Client: The target is a cupin type-1 domain-containing protein from leotiomyceta: MSGLPEPIVYNIKPTKLVPNSPKPLLLYKNVFVRDGKVDATAVFDTFHANDWDVQWVTKYGRQQRSHYHAQTHEVMVVASGPGCIRWGVADLSDDWEKHTYGEAYEEGGLDLKVNVGDLFVIPAGVSHKSYDPAATHIEADCLTGAARGITLENARVAVSELPIRGFVMMGAYPRGFSWTWEEKADTTEEFEAVWSVRNPEFDPVVGSNGGTNKYWKNQQQGYKSTL

The starting binder is a nanobody, numbered sequentially along its chain: EVQLVESGGGLVQPGGSLRLSCAASGFTFSLEDSIGWVRRAPGKGEELVARIFLDFDFTYYADSVKGRFTISADISKNTAYLQMNSLRVEDTAVYYCARKPFGDSGRPPEVIWGQGTLVTVSS

Predicted complex (target, then binder):
Amino acid sequence: MSGLPEPIVYNIKPTKLVPNSPKPLLLYKNVFVRDGKVDATAVFDTFHANDWDVQWVTKYGRQQRSHYHAQTHEVMVVASGPGCIRWGVADLSDDWEKHTYGEAYEEGGLDLKVNVGDLFVIPAGVSHKSYDPAATHIEADCLTGAARGITLENARVAVSELPIRGFVMMGAYPRGFSWTWEEKADTTEEFEAVWSVRNPEFDPVVGSNGGTNKYWKNQQQGYKSTL
Amino acid sequence: EVQLVESGGGLVQPGGSLRLSCAASGFTFSLEDSIGWVRRAPGKGEELVARIFLDFDFTYYADSVKGRFTISADISKNTAYLQMNSLRVEDTAVYYCARKPFGDSGRPPEVIWGQGTLVTVSS
């Protein structure tokens, strides 16, 4: 009688400065958790079976600039926490204390506290920043990997052996895709291009039978066609 | 009724100190909350002067008050505090307490504001 995991669905509408997406942000809770820890091997193997590639493992600090990926969807898995993610808004200052802990960001965002086992499936264009108020270091530190992946022949094992403390996430992308870093858009025409990024064939968690194939299926046209 | 009630404002000379309190009633502060103090001076917009993130025991201060103000909370008393030292004339404002929780499943967080307490710093 057990069914596939069902995600929590967040609708993140465009702002003046960032496109976000008509496709919802999806949150799976407690997937891949074994004995209170994320099973990195299961994450790596399941994502690869669904044509998603784990490309980095990052430990977050006190701040990160809000950003989105204009050309690809993304998965982030909380391997260690707690931490915070602010969704859906651009920063409005270069001062990290003001844009992360003050008020120097757009209205209308969603601030979430996140914990071990939280897994986000992120449409292209959805702005986010990940931060750890309890950290002693300011900037995020990429423990392994890069935009084009983890190049070690035994990446699966290397990832599983990382010493993980603090707020740490694993990042993955549909096979063949790499992230870029966009903080604000100059025109609404850029929004339309972002919204046109094609859906993945498989949801990273459940494959063909739910997730993006359920919640993103009717959103291929983006906001422009429905407005 | 869900509300925040500020107290401790008043008239003080430059260089003096005040301690503001913000008591919650009708709800309980939780580890999912951040609590902030926002001030509005005559003819000026709102300024967030301090915020405490309860689960992280982390505090933020605006540059204008850093080193002079200290935010704290006592969850068992359902109250947050702002200790204001070395007060200056430019600290004169109405001070508001606000509770902003992190969001939960599918809904934006609901911010609760107090009614404000006046602080006047004057010779």

Consultant: Every structure and binding outcome here is a computed prediction, and none is measured.

Client: Is the first step, D55E+F56Y+F58V+D104S in the binder, favourable or unfavourable for binding?

Consultant: Favourable, by prediction, so it becomes the baseline. The longer E55 keeps the salt bridge to target K113, though binder E32 loses its own. Y56 leaves target C84 and K113 to lie against P133 and A134. The smaller V58 still meets target Y101 and P133 but gives up R62, and S104 drops a faint contact with target Y10. No single replacement can take the credit.

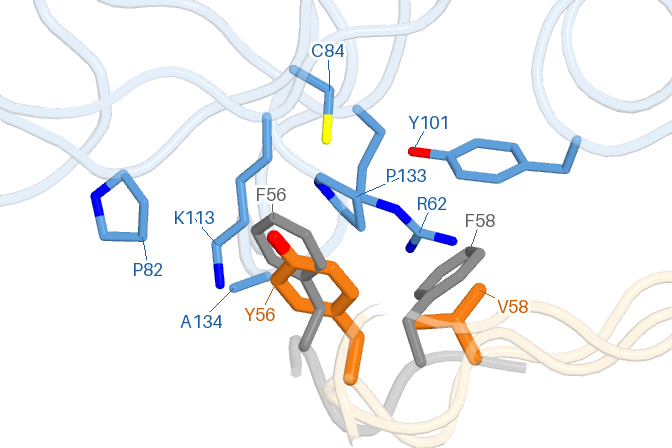
F56Y+F58V near target Y101, P133 and A134, with old side chains gray, new ones orange and target residues blue. Throughout, dashed lines are the polar contacts of just the one model drawn; the text goes by what most predictions agree on, which may be fewer bonds.

Client: With R51H+Y56D+F102N+G103R, does the binder become less sticky?

Consultant: Yes, it is predicted to be far less sticky, with no reliable placement on the target. In the baseline, R51 and G103 hydrogen-bond to the target backbone at G102 and D111 respectively, while F102 rests on target C84, D111, L112 and K113. Trading the rings at 56 and 102 for small polar groups plausibly removes useful packing, but any of the replacements could contribute.

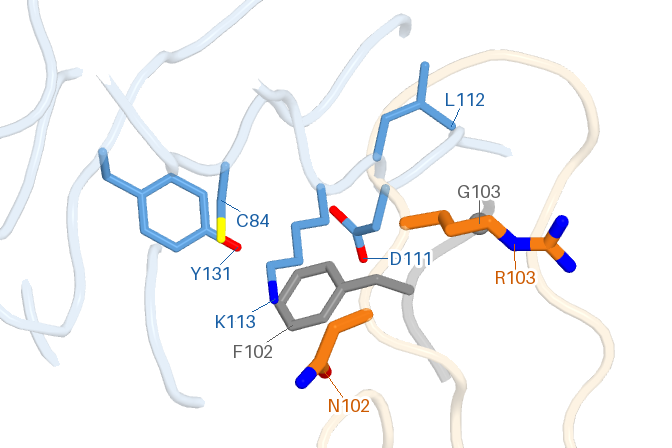
F102N+G103R laid onto the baseline pose, beside target C84, D111 and K113.

Client: What's the binding outcome of R51K+Y56G?

Consultant: A large predicted reduction. K51 still reaches the target backbone, at Y101 instead of G102. Without a side chain, G56 only grazes target P133 and A134, and binder K100 loses its hydrogen bond to target Y105. The missing ring is a likely cost, although lysine may also be a poor substitute for arginine's broader hydrogen-bonding group.

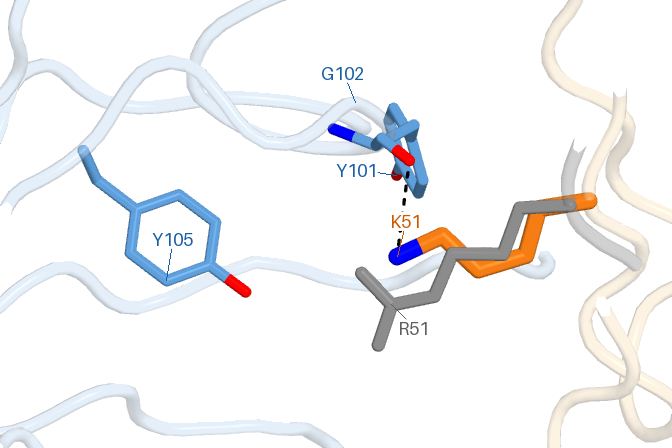
R51K beside target Y101, G102 and Y105.

Client: How does E32D+P109V compare with the baseline in affinity?

Consultant: Its predicted affinity matches closely, and the baseline stays. D32 forms a salt bridge with target K113, which E32 only brushed, while V109 loses proline's light touch on target L110 and D111. Binder F102 also leaves target L112, and binder G106 loses its backbone hydrogen bond to target Y10. The gain and losses may cancel.

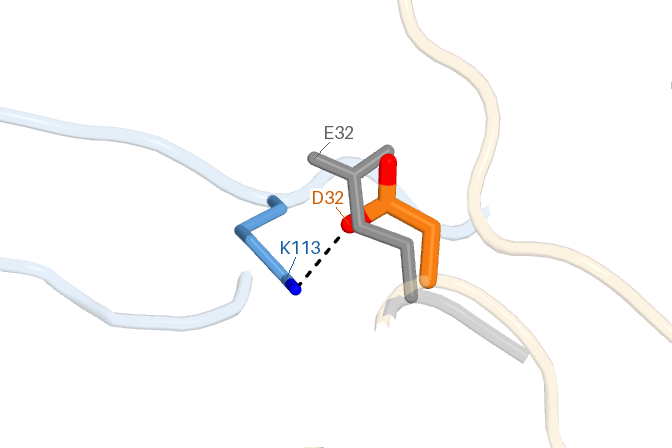
E32D beside target K113.

Client: Suppose E32S+Y56F+K100R+F102L goes in. What happens to binding?

Consultant: Predicted binding decreases. R100 keeps the positive charge but loses lysine's hydrogen bond to target Y105 and salt bridge to D111, so charge alone seems insufficient there. L102 retains only target D111 from the patch that phenylalanine covered, and S32 makes no lasting contact. F56 adds target C84, but the combination still falls behind.

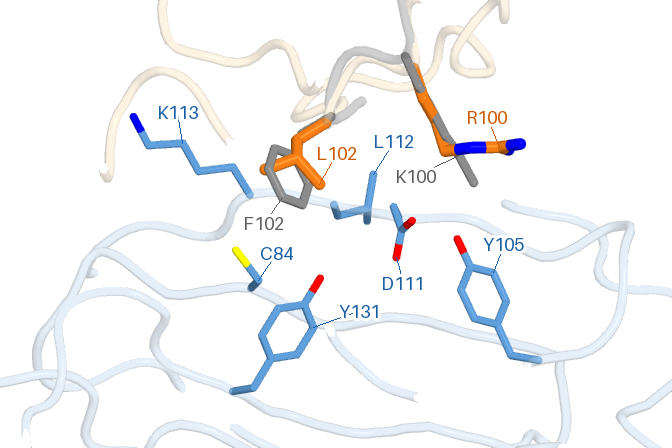
K100R+F102L near target C84, Y105 and D111.

Client: Tell me plainly whether E32Y+Y56W+G103K+G106I helps or harms binding.

Consultant: It harms predicted binding. Y32 settles against target K113 and W56 adds target C84, but K103 and I106 lose the backbone hydrogen bonds that the glycines made to target D111 and Y10. Glycine permits backbone shapes that most residues resist, so these larger residues may distort the binder's CDR3 loop.

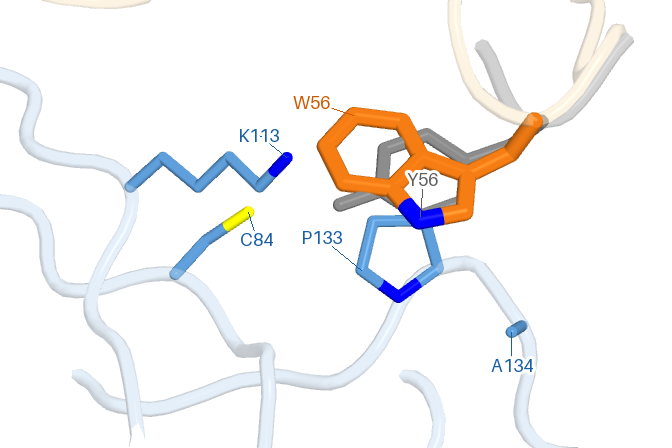
Y56W beside target C84, P133 and A134.

Client: Is R51V+V58L favourable or unfavourable?

Consultant: Strongly unfavourable in the prediction, which yields no trustworthy bound arrangement. Valine's side chain cannot replace arginine's hydrogen bond to the backbone of target G102, and leucine may fit differently against target Y101 and P133. Both explanations are inferences from the old contacts.

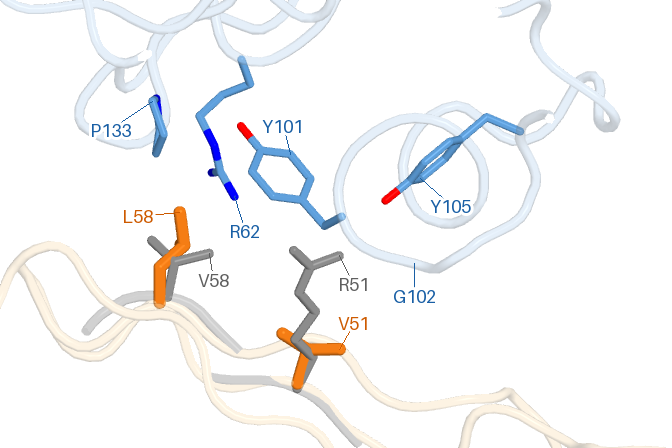
R51V+V58L laid onto the baseline pose, near target Y101, G102 and P133.

Client: Does S105D make the binder less sticky?

Consultant: No, it is predicted to become stickier, and this is the new baseline. S105 only skimmed target I8, whereas D105 lightly touches target I8, Y10 and K29. The gain belongs to this replacement alone, though such faint contacts hardly explain it. Attraction between the new negative charge and target K29 is plausible, but no salt bridge appears.

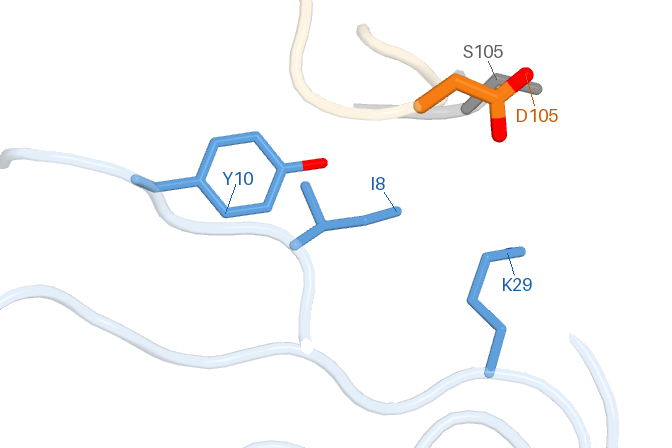
S105D near target I8, Y10 and K29.

Client: What's the outcome of E32Y+Y56N+V58I+G103Q?

Consultant: A large reduction in expected binding, and the pose is too uncertain to read new contacts. N56 lacks the ring that lay on target P133 and A134, and Q103 may disturb the backbone pairing with target D111. Their effects cannot be separated from those of Y32 and I58.

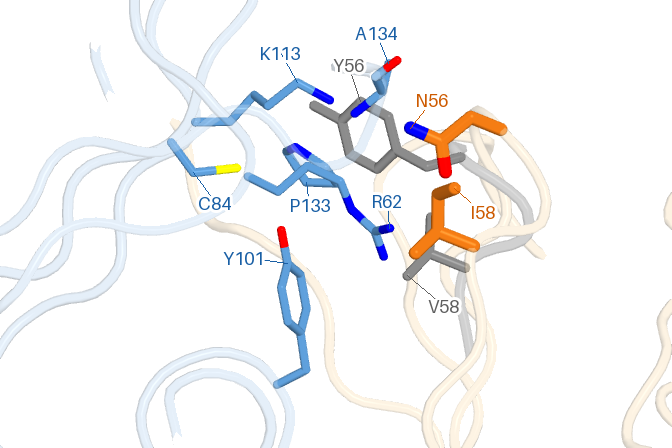
Y56N+V58I near target Y101, P133 and A134.

Client: How does L54T+F102L compare with the baseline?

Consultant: It falls short in predicted affinity. Binder position 54 has no stable target contact before or after. L102 holds target D111, L112 and K113 but loses C84, while binder E32 gains a salt bridge to target K113. Reduced packing at 102 may be the cost, or T54 may act indirectly through the CDR2 loop.

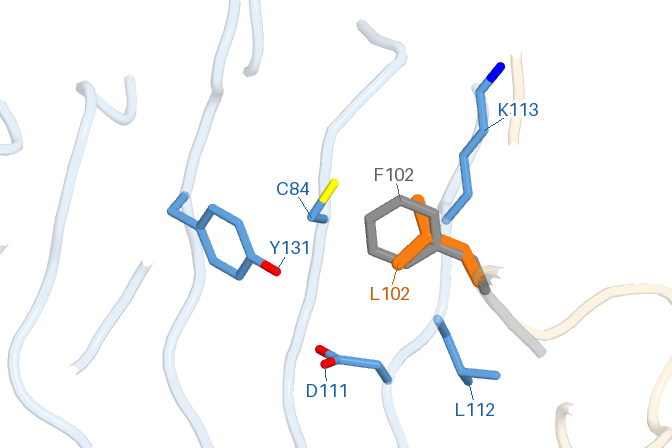
F102L beside target C84, D111, L112 and K113.

Client: If the step is D105F+P108Q, what happens to binding?

Consultant: Computed binding decreases. Q108 gains packing against target L110 and a hydrogen bond to the backbone of D111, while F105 only skims target I8 and Y10 and no longer reaches K29. Removing the helpful aspartate, or proline's rigidity, may outweigh the new contacts.

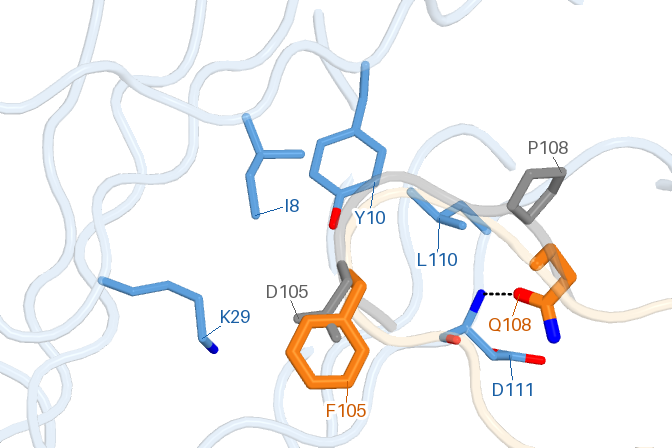
D105F+P108Q near target Y10, K29, L110 and D111.

Client: Does E32S+V58F+F102L+G103P help or harm?

Consultant: It harms modelled binding. S32 loses touch with target K113, and F58 exchanges target P133 for R62. L102 gives up target C84 and K113, and P103 loses the backbone bond to target D111. There are gains too, including a backbone hydrogen bond from binder S104 to target K29, so this step alone cannot locate the cost.

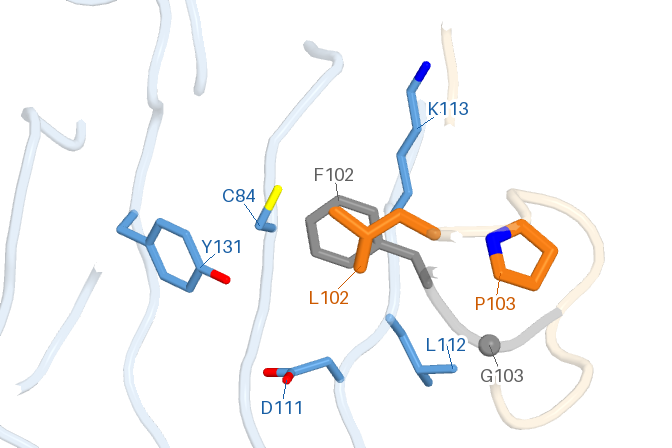
F102L+G103P near target D111, L112 and K113.

Client: Is F102L+G103P by itself favourable or unfavourable?

Consultant: Favourable, by prediction, and it becomes the baseline. L102 rests only on target D111, and the backbone hydrogen bond at binder 103 moves from target D111 to K113. Binder S104 now bonds to target K29 and leans on K113, while binder P109 meets target D111. Proline may hold the loop in a better-fitting shape, though neither replacement is isolated. The comparison also points to E32S+V58F as the previous step's burden.

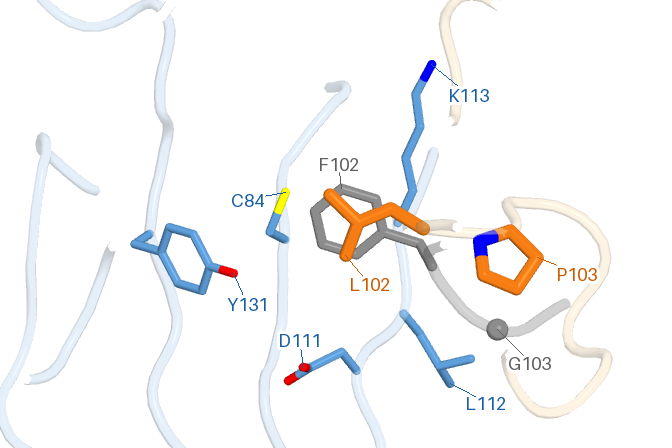
F102L+G103P beside target C84, D111 and K113.

Client: With E32F, does the binder become less sticky?

Consultant: Yes, far less sticky in the prediction. F32 and binder L102 both gain packing against target K113, while binder P109 comes away from target D111. Those contacts do not readily explain so large a drop. An acid near that lysine may matter even without close contact, which fits the tolerated aspartate and the poorer variants containing serine or tyrosine at 32.

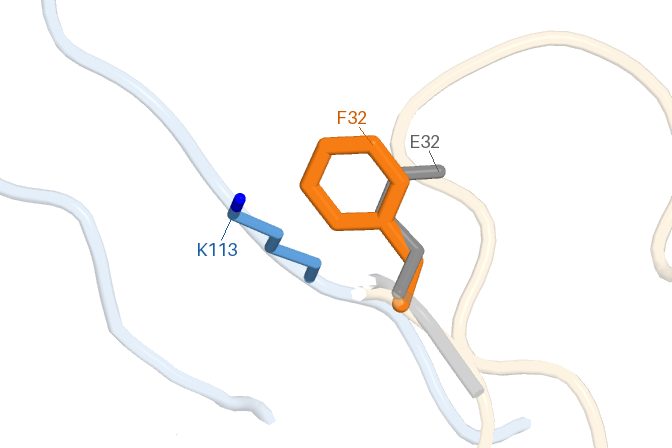
E32F beside target K113.

Client: What's the binding outcome of R51Y+E55R+Y56D+P109T?

Consultant: A large predicted reduction, with no dependable docking. R55 puts a positive charge where glutamate paired with target K113, probably causing repulsion. The binder also gives up the arginine that bonded to the backbone of target Y101 and G102, the ring on target P133 and A134, and the proline on target D111.

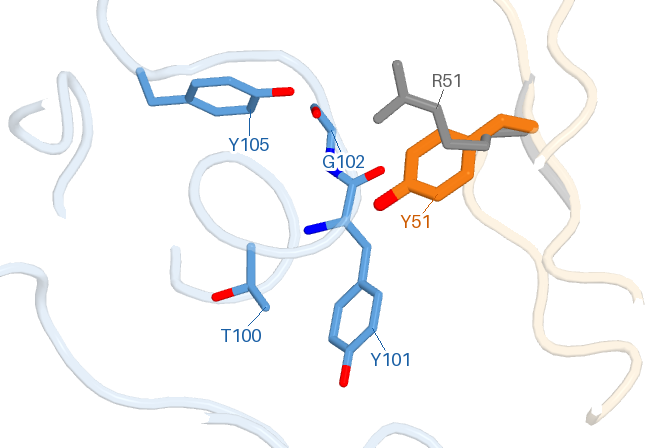
R51Y laid onto the baseline pose, near target Y101, G102 and Y105.

Client: How does F53L+G106S compare with the baseline in affinity?

Consultant: It is predicted to fall far short. L53 keeps target Y101 and adds P133, but S106 loses the backbone hydrogen bond to target Y10. Binder L48 and S104 lose their bonds to target E103 and K29, and binder P109 leaves target D111. Such scattered losses suggest a shift of the whole binder, which either replacement could cause.

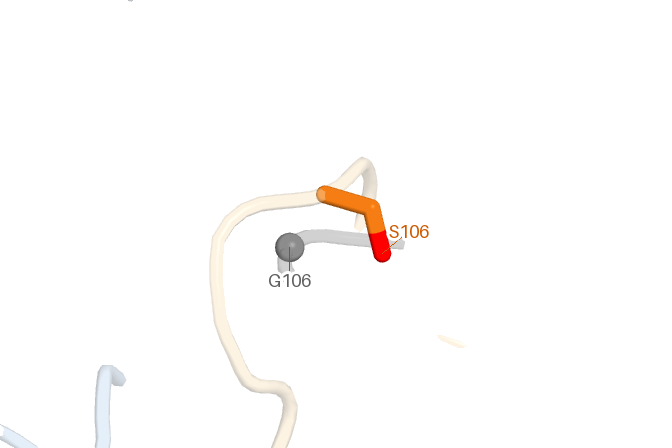
G106S with the old binder laid onto the new pose, and no target residue near enough to draw.

Client: Suppose the step is V58W+P103S. What happens to binding?

Consultant: Expected binding decreases sharply, and no convincing complex emerges. Tryptophan may be too bulky where valine met target Y101 and P133, and serine may loosen the loop whose backbone bonded to target K113. The baseline stands.

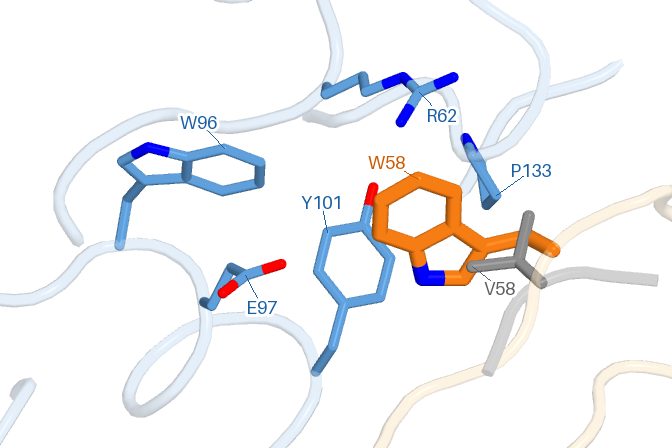
V58W near target R62, Y101 and P133.

Client: Which design is best overall?

Consultant: The one carrying D55E+F56Y+F58V+F102L+G103P+D104S+S105D, predicted to bind far better than the start through a confidently modelled interface: EVQLVESGGGLVQPGGSLRLSCAASGFTFSLEDSIGWVRRAPGKGEELVARIFLEYDVTYYADSVKGRFTISADISKNTAYLQMNSLRVEDTAVYYCARKPLPSDGRPPEVIWGQGTLVTVSS

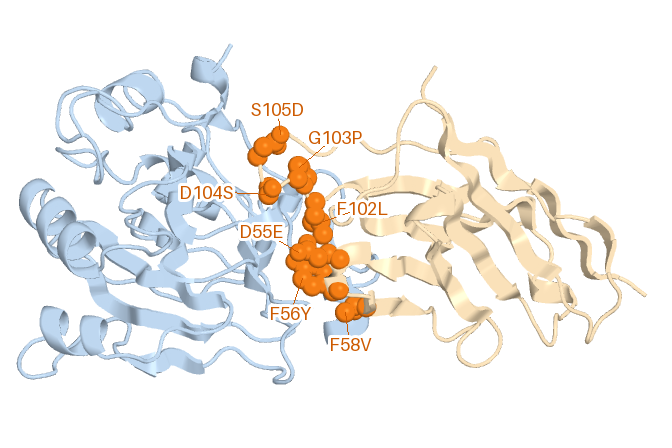
The whole final complex, with the target pale blue, the binder pale orange and side chains that differ from the start as orange spheres.

Client: What does this target want from a binder?

Consultant: In CDR2, the predictions favour arginine at 51 for the backbone of target Y101 and G102, and an acid at 55 for target K113. Around target Y101, P133 and A134, they favour rings at binder 53 and 56 and a compact valine at 58. Framework residues L48, Y60, D63 and K66 also contact the target, though none is varied.

In CDR3, they favour lysine at 100 and proline at 109 against target D111, leucine at 102 paired with proline at 103, and glycine at 106. Shape seems central, because binder 103, 104 and 106 make backbone hydrogen bonds with target K113, K29 and Y10. Acids are also preferred at binder 32 and 105, near target lysines.

The predictions disfavour variants that replace R51, remove the ring at 56, reverse the charge at 55, enlarge 58 or 106, or put an aromatic residue at 32. Only S105D and E32F are judged as single replacements, so the other preferences are less certain.